Changing a nanobody against a response regulator receiver protein

The target is a response regulator receiver protein from Caldicellulosiruptor, and the sequence used here may be a single domain of it. The site combines the face of a helix with nearby strands and loops, including the tail of the chain.

Target: MDGVSCKKILIVEDSRLSAQITAEILGKYGYCAEIVTTGEDAIERLKSRNDIDLILTDIELEGKIDGIETTYLIQQFSDIPILSRIKQEDSIF

Starting nanobody: EVQLVESGGGLVQAGESLRLSCAASGSLSYVLEVGWYRQPPGKQREGVAAIKIDGTIDYAESVKGRFAISKANAKNTVYLQMNSLRPEDTAVYYCKVDLLFSSYWGQGTQVTVSS

Co-folded model of the target and the binder:
């Protein structure tokens, strides 16, 4: 029996429906996902527990800080990889 | 929609090296996996190497230690470095990208390894 936890991905996405669909697909790929809908909540979550392996963020977030600011602030206290969707450039990777 | 263009294939002698490139353009969904597949003459397409969304890299057993997959996010390009090539590596090599709801394939690039 493998009791090892899955790699955990924090999804930072203001659309809860979109985030839930993403989380479900990631689950089919063997990941665990948690959803927060604002950059502020992402920062609070990351400071509360040190168990996230990857952060997925949208550059367009509602709330006081956007995805770019969220990434910068997280990078001040965390080495967790952050992947962003880029809407202004033709980058997929 | 995503477009993938492979390059770098060719004819080489056994023991030589090639580097394949796959340039990507298009849609901005998260990439769950990007990788290389190959189709040897008269055989089914098979996986060669992949980079998962979490950064984990997987290789087919037959290429471990000889092939290396990498990516350059700023260039939107994934690479396959193929060292110590063998005649059995002869195939059309394809780049594949898996997004949330769709997968895309490149057109393929021929690699031929003569003995």
């Amino acid at each position: 029996m493998d009791g090892v936890s899955c790699k955990k991905i924090l999804i930072v996405e203001d659309s809860r429906l979109s985030a839930q669909i993403t989380a479900e697909i990631l689950g089919k790929y063997g990941y665990c996902a948690e959803i927060v809908t604002t950059g502020e909540d992402a920062i609070e979550r990351l400071k509360s527990r040190n168990d996230i392996d990857l952060i997925l963020t949208d550059i367009e977030l509602e709330g006081k800080i956007d995805g770019i600011e969220t990434t910068y602030l997280i990078q001040q206290f965390s080495d967790i990889p952050i992947l962003s969707r880029i809407k202004q450039e033709d980058s997929i990777f | 929609e995503v477009q993938l263009v492979e390059s770098g294939g060719g004819l080489v002698q056994a023991g030589e090296s090639l580097r394949l490139s796959c340039a990507a353009s298009g849609s901005l969904s998260y990439v769950l996996e990007v990788g290389w597949y190959r189709q040897p003459p008269g055989k089914q397409r098979e996986g060669v190497a992949a980079i998962k969304i979490d950064g984990t890299i997987d290789y087919a057993e037959s290429v471990k230690g000889r092939f290396a997959i990498s990516k350059a996010n700023a260039k939107n390009t994934v690479y396959l470095q193929m060292n110590s090539l063998r005649p059995e590596d002869t195939a059309v090599y394809y780049c594949k990208v898996d997004l949330l709801f769709s997968s895309y394939w490149g057109q393929g690039t021929q690699v031929t390894v003569s003995s």

Every structure and binding outcome here is a computer prediction, with nothing measured at the bench. Residues are numbered sequentially along each chain, not by an antibody scheme. Changes are always in the nanobody, and each mutant is compared with the baseline, the best design so far.

What does V31P + I53L do? V31 in CDR1 lies against the target's I92 and F93, while I53 in CDR2 meets target Y31, L54, L56 and L83. Predicted binding is sharply reduced, and the mutant cannot be placed reliably on the target. Proline may distort the loop, or leucine may branch in the wrong place for this hydrophobic patch.

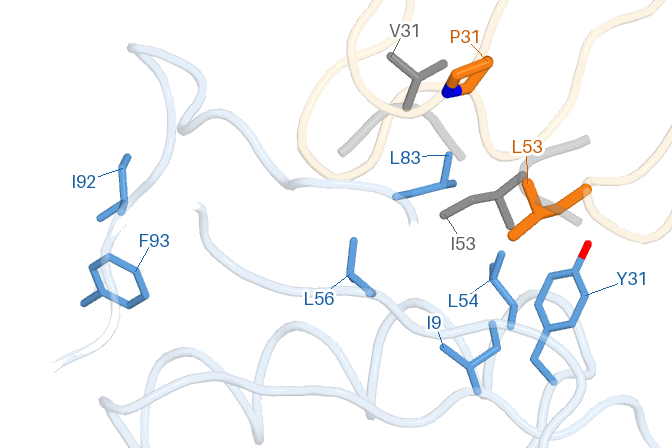
V31P + I53L near target Y31, L54, L56, L83, I92 and F93, with old side chains gray, new ones orange and target residues blue. Each close-up shows one of several predicted models, with close polar atoms joined by dashes; a bond that most other predictions lack is treated as absent in the text.

How does D54F + F101Q fare? D54 in CDR2 forms a salt bridge with target K7 and touches target Y31, and F101 in CDR3 covers the target helix at I21 and I25. The pair is predicted to be very damaging, leaving the binding mode uncertain. Losing either the charge pair or the aromatic cover could explain it.

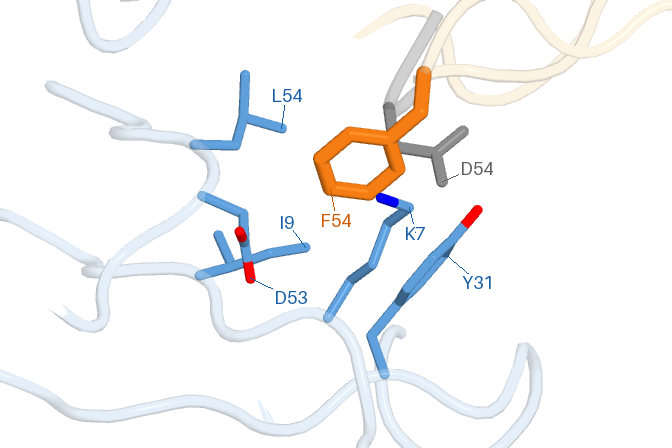
D54F beside target K7 and Y31.

What about Y30N + D98N? Y30 in CDR1 rests against target L56 and R85 and hydrogen-bonds to the target backbone at T57, while D98 in CDR3 grazes target Y29. Predicted binding is greatly reduced, and no convincing complex forms. Asparagine is probably too short to stand in for tyrosine, though both changes may contribute.

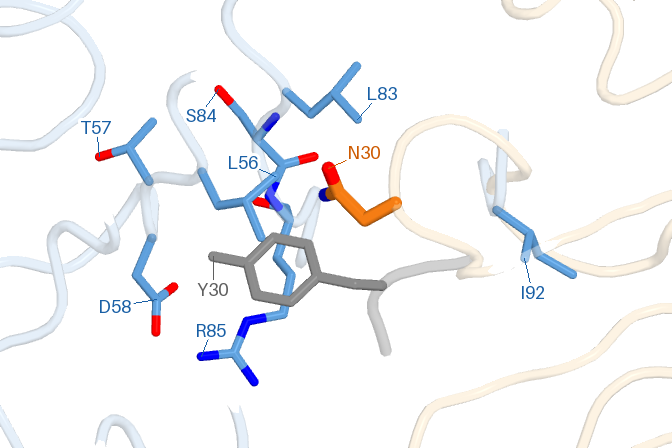
Y30N, laid onto the baseline pose, near target L56, T57 and R85.

What happens with S27D + Y30H? S27 in CDR1 brushes target I92, and Y30 contacts target L56, T57 and R85. This mutant is predicted to be highly damaging, with no dependable placement. Histidine keeps a ring but may lack the reach for tyrosine's hydrogen bond.

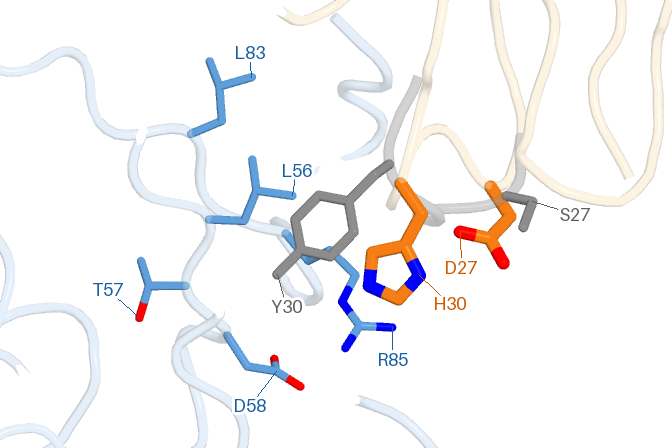
S27D + Y30H, laid onto the baseline pose, near target L56, T57 and R85.

What is the effect of G26D + L100N? G26 in CDR1 skims target I92, and L100 in CDR3 sits on the target helix at T22 and I25. Predicted binding is much reduced, and the geometry is unresolved. A polar amide may suit the helix face poorly, or CDR1 may need the flexibility of glycine.

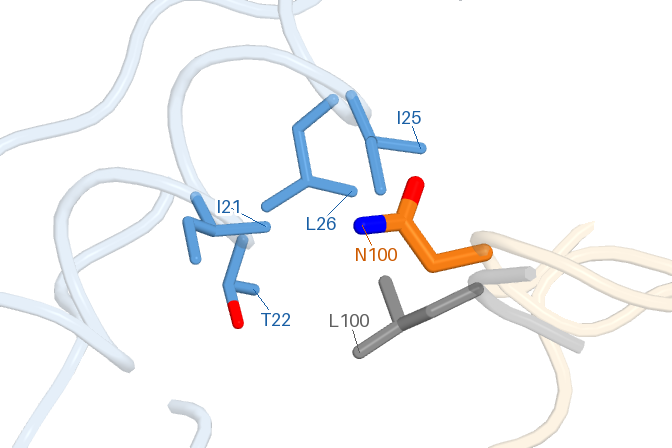
L100N, laid onto the baseline pose, near target T22 and I25.

How do two isoleucines in CDR1, L28I + S29I, compare? L28 has faint contact with target I86, K87 and S91, as S29 does with target I92. Together they are predicted to be very damaging, and no reliable pose emerges. Such light contacts do not explain so large a loss.

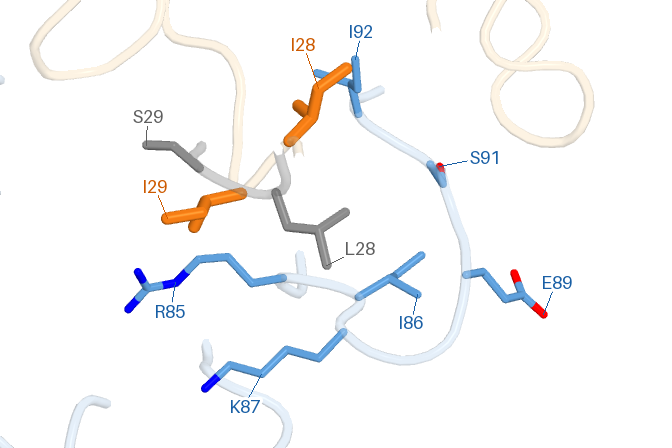
L28I + S29I, laid onto the baseline pose, near target I86, K87, S91 and I92.

What comes of L32G + I53Y? L32 in CDR1 leans on target Y29, and I53 occupies the patch around target L54 and L83. Predicted binding is strongly reduced, with no trustworthy arrangement of the chains. Glycine removes a hydrophobic side chain and tyrosine may crowd the patch, so either could be responsible.

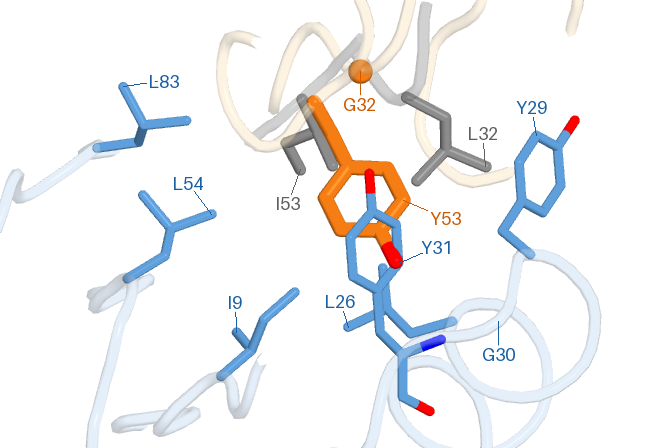
L32G + I53Y, laid onto the baseline pose, near target Y29, Y31, L54 and L83.

And Y30H + D98M? These replace the tyrosine beside target L56, T57 and R85 and the aspartate at the edge of target Y29. The combination is predicted to be severely damaging, and its position on the target is unclear. Histidine has now fared badly with two different partners, which casts suspicion on the loss of Y30 without isolating it.

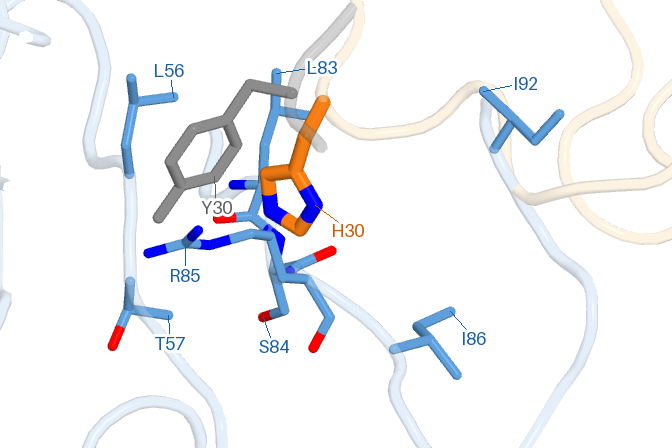
Y30H, laid onto the baseline pose, near target L56, T57, S84 and R85.

What does a larger ring do, in G26N + Y30W? G26 only just reaches target I92, while Y30 supplies packing against target L56 and R85 and the hydrogen bond to target T57. Predicted binding is greatly reduced, without a credible pose. Tryptophan is bulkier and lacks the hydroxyl, which may spoil the fit, but the lost glycine could matter too.

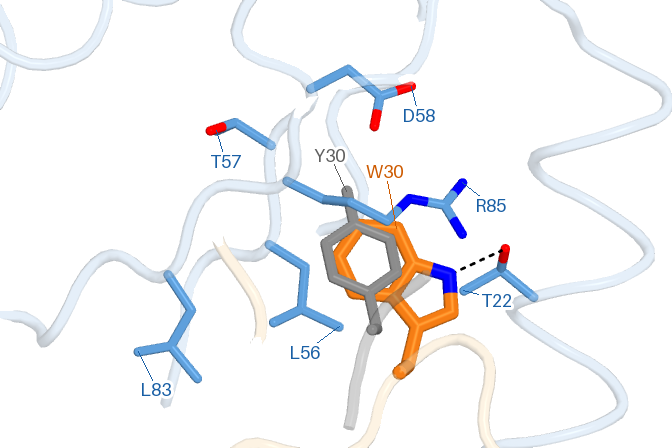
Y30W near target L56, T57 and R85.

How does L28E + L32I turn out? L28 lightly touches target I86, K87 and S91, and L32 lies against target Y29. Predicted binding is improved, and this mutant becomes the baseline. E28 settles against target I86, while I32 keeps the contact with target Y29. Glutamate may suit this partly polar target loop, though the gain cannot be assigned to either change alone.

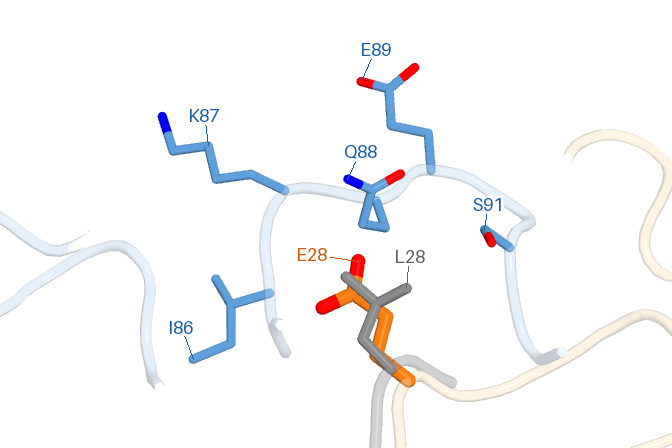
L28E near target I86, K87 and S91.

What about S29D by itself? In the current baseline, S29 makes glancing contact with target R85 and I92. The change is predicted to be advantageous and is carried forward. D29 forms a salt bridge with target R85, and with nothing else altered, that pairing of opposite charges is the likely reason.

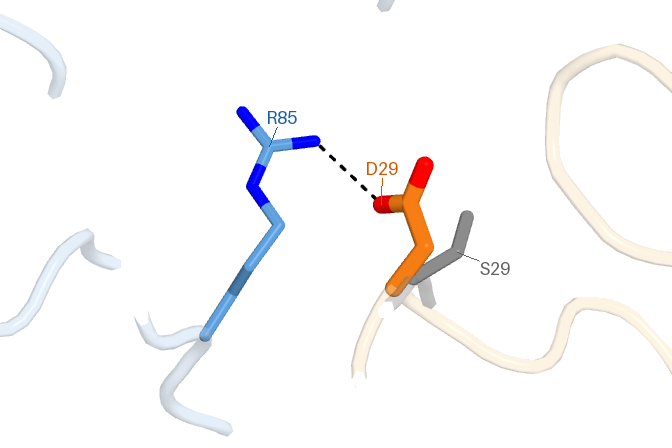
S29D beside target R85.

What follows from I32M + T56S? I32 touches target Y29, and T56 in CDR2 now only grazes target K7. The pair is predicted to be tolerated, with binding essentially unchanged, so the baseline stays. M32 reaches target L26 as well as Y29, and S56 still grazes K7. Position 32 seems to accept several hydrophobic shapes, and an extra contact need not bring a gain.

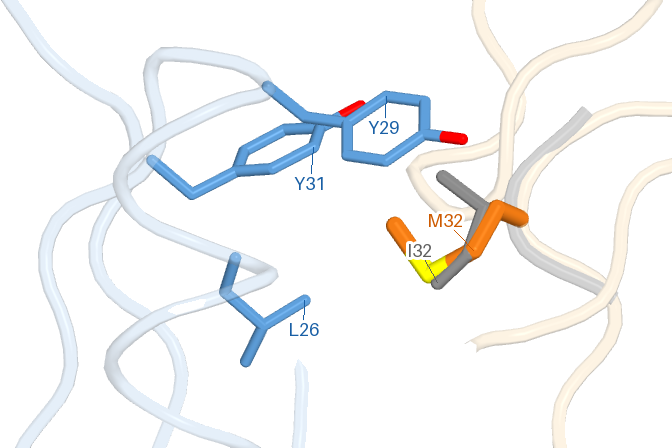
I32M near target L26, Y29 and Y31.

What happens with D29A + K52G? D29 holds the salt bridge to target R85, and K52 in CDR2 brushes target Y31. Predicted binding is sharply reduced. A29 has no lasting contact, while G52 still brushes Y31. Elsewhere, nanobody V31 gains contact with target F93, and nanobody D54 loses its packing against target K7. The missing bridge to R85 is a likely cause, given the S29D result, although glycine may also loosen CDR2.

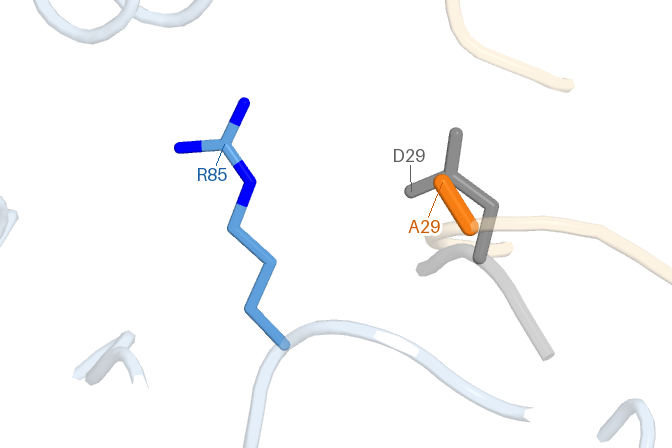
D29A beside target R85.

How does S27G + L99E fare? Neither S27 in CDR1 nor L99 in CDR3 touches the target consistently in this baseline. The pair is predicted to be advantageous, and both changes join the baseline. G27 skims target Q88 and I92, E99 makes no regular contact, and nanobody D29 adds packing to its bridge with target R85. Glycine may help CDR1 settle, but the contacts give no firm explanation.

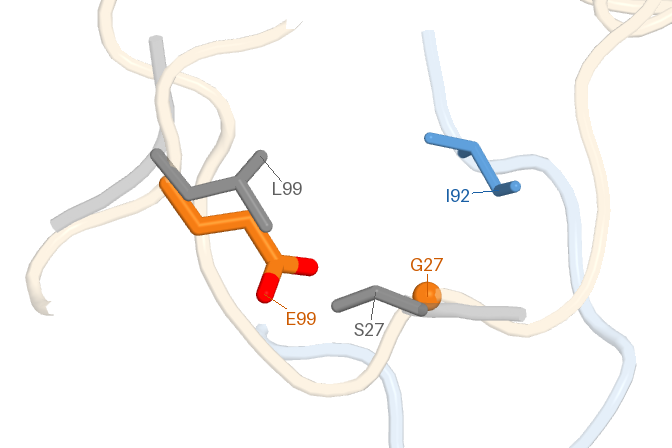
S27G + L99E, shown with target I92.

What does V34F + V97A do? V34 in CDR1 and V97 in CDR3 both press against target F93. The mutant is predicted to be very damaging and cannot be positioned with confidence. Enlarging one side of the pocket around F93 while shrinking another probably spoils its shape.

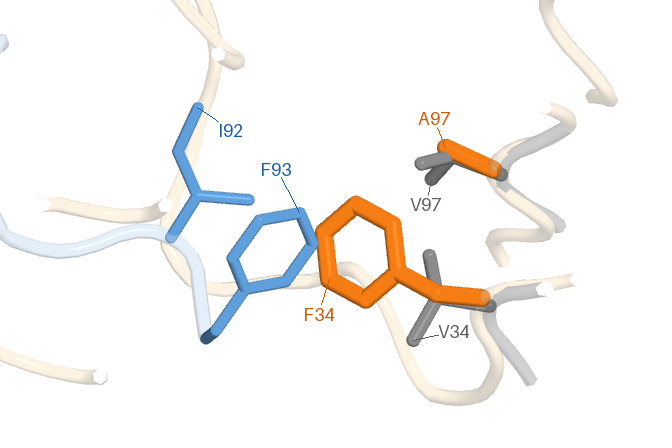
V34F + V97A, laid onto the baseline pose, near target I92 and F93.

What about V31D + V34L? V31 rests on target I92, and V34 on target F93. Predicted binding is much reduced. The pose shifts, and neither new residue holds a contact. Nanobody A24 and V97 lose target F93, and nanobody N76 loses its hydrogen bond to the backbone of target I92. A charge beside the hydrophobic tail, extra bulk in the pocket, or both may dislodge it.

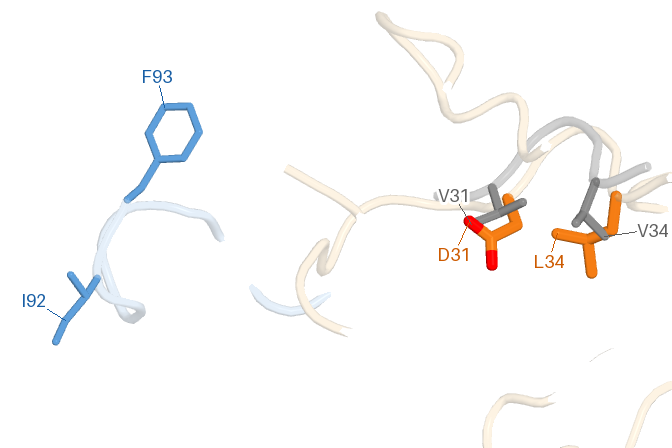
V31D + V34L near target I92 and F93.

The best design overall carries S27G + L28E + S29D + L32I + L99E. Its predicted binding is greatly improved over the start, and its interface is modelled with moderate confidence.

Final nanobody: EVQLVESGGGLVQAGESLRLSCAASGGEDYVIEVGWYRQPPGKQREGVAAIKIDGTIDYAESVKGRFAISKANAKNTVYLQMNSLRPEDTAVYYCKVDELFSSYWGQGTQVTVSS

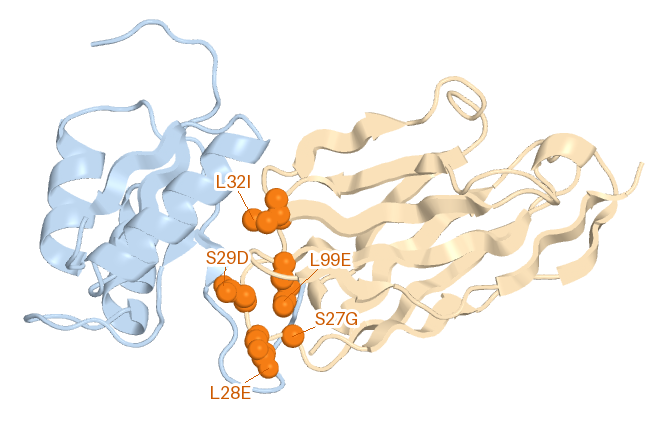
The final complex, with the target pale blue, the nanobody pale orange and side chains that differ from the start as orange spheres.

The predictions favor a binder that fits this target's hydrophobic surfaces closely. Small nonpolar side chains at nanobody A24, V31, V34 and V97 receive the target's I92 and F93, while framework N73 and N76 hydrogen-bond to the backbone of that tail. Nanobody Y30 and I53 cover the strands around target L56, with the tyrosine also bonding to the backbone of target T57. Hydrophobic residues at nanobody positions 32, 100 and 101 cover the helix.

Around these patches, the predictions favor acids facing the target's basic residues: D54 opposite target K7, and D29 opposite target R85, the only gain traced to a single change. They argue against replacing Y30 or I53, resizing the pocket for target F93, or putting polar residues at nanobody positions 31, 100 and 101, though each of those warnings rests on paired changes.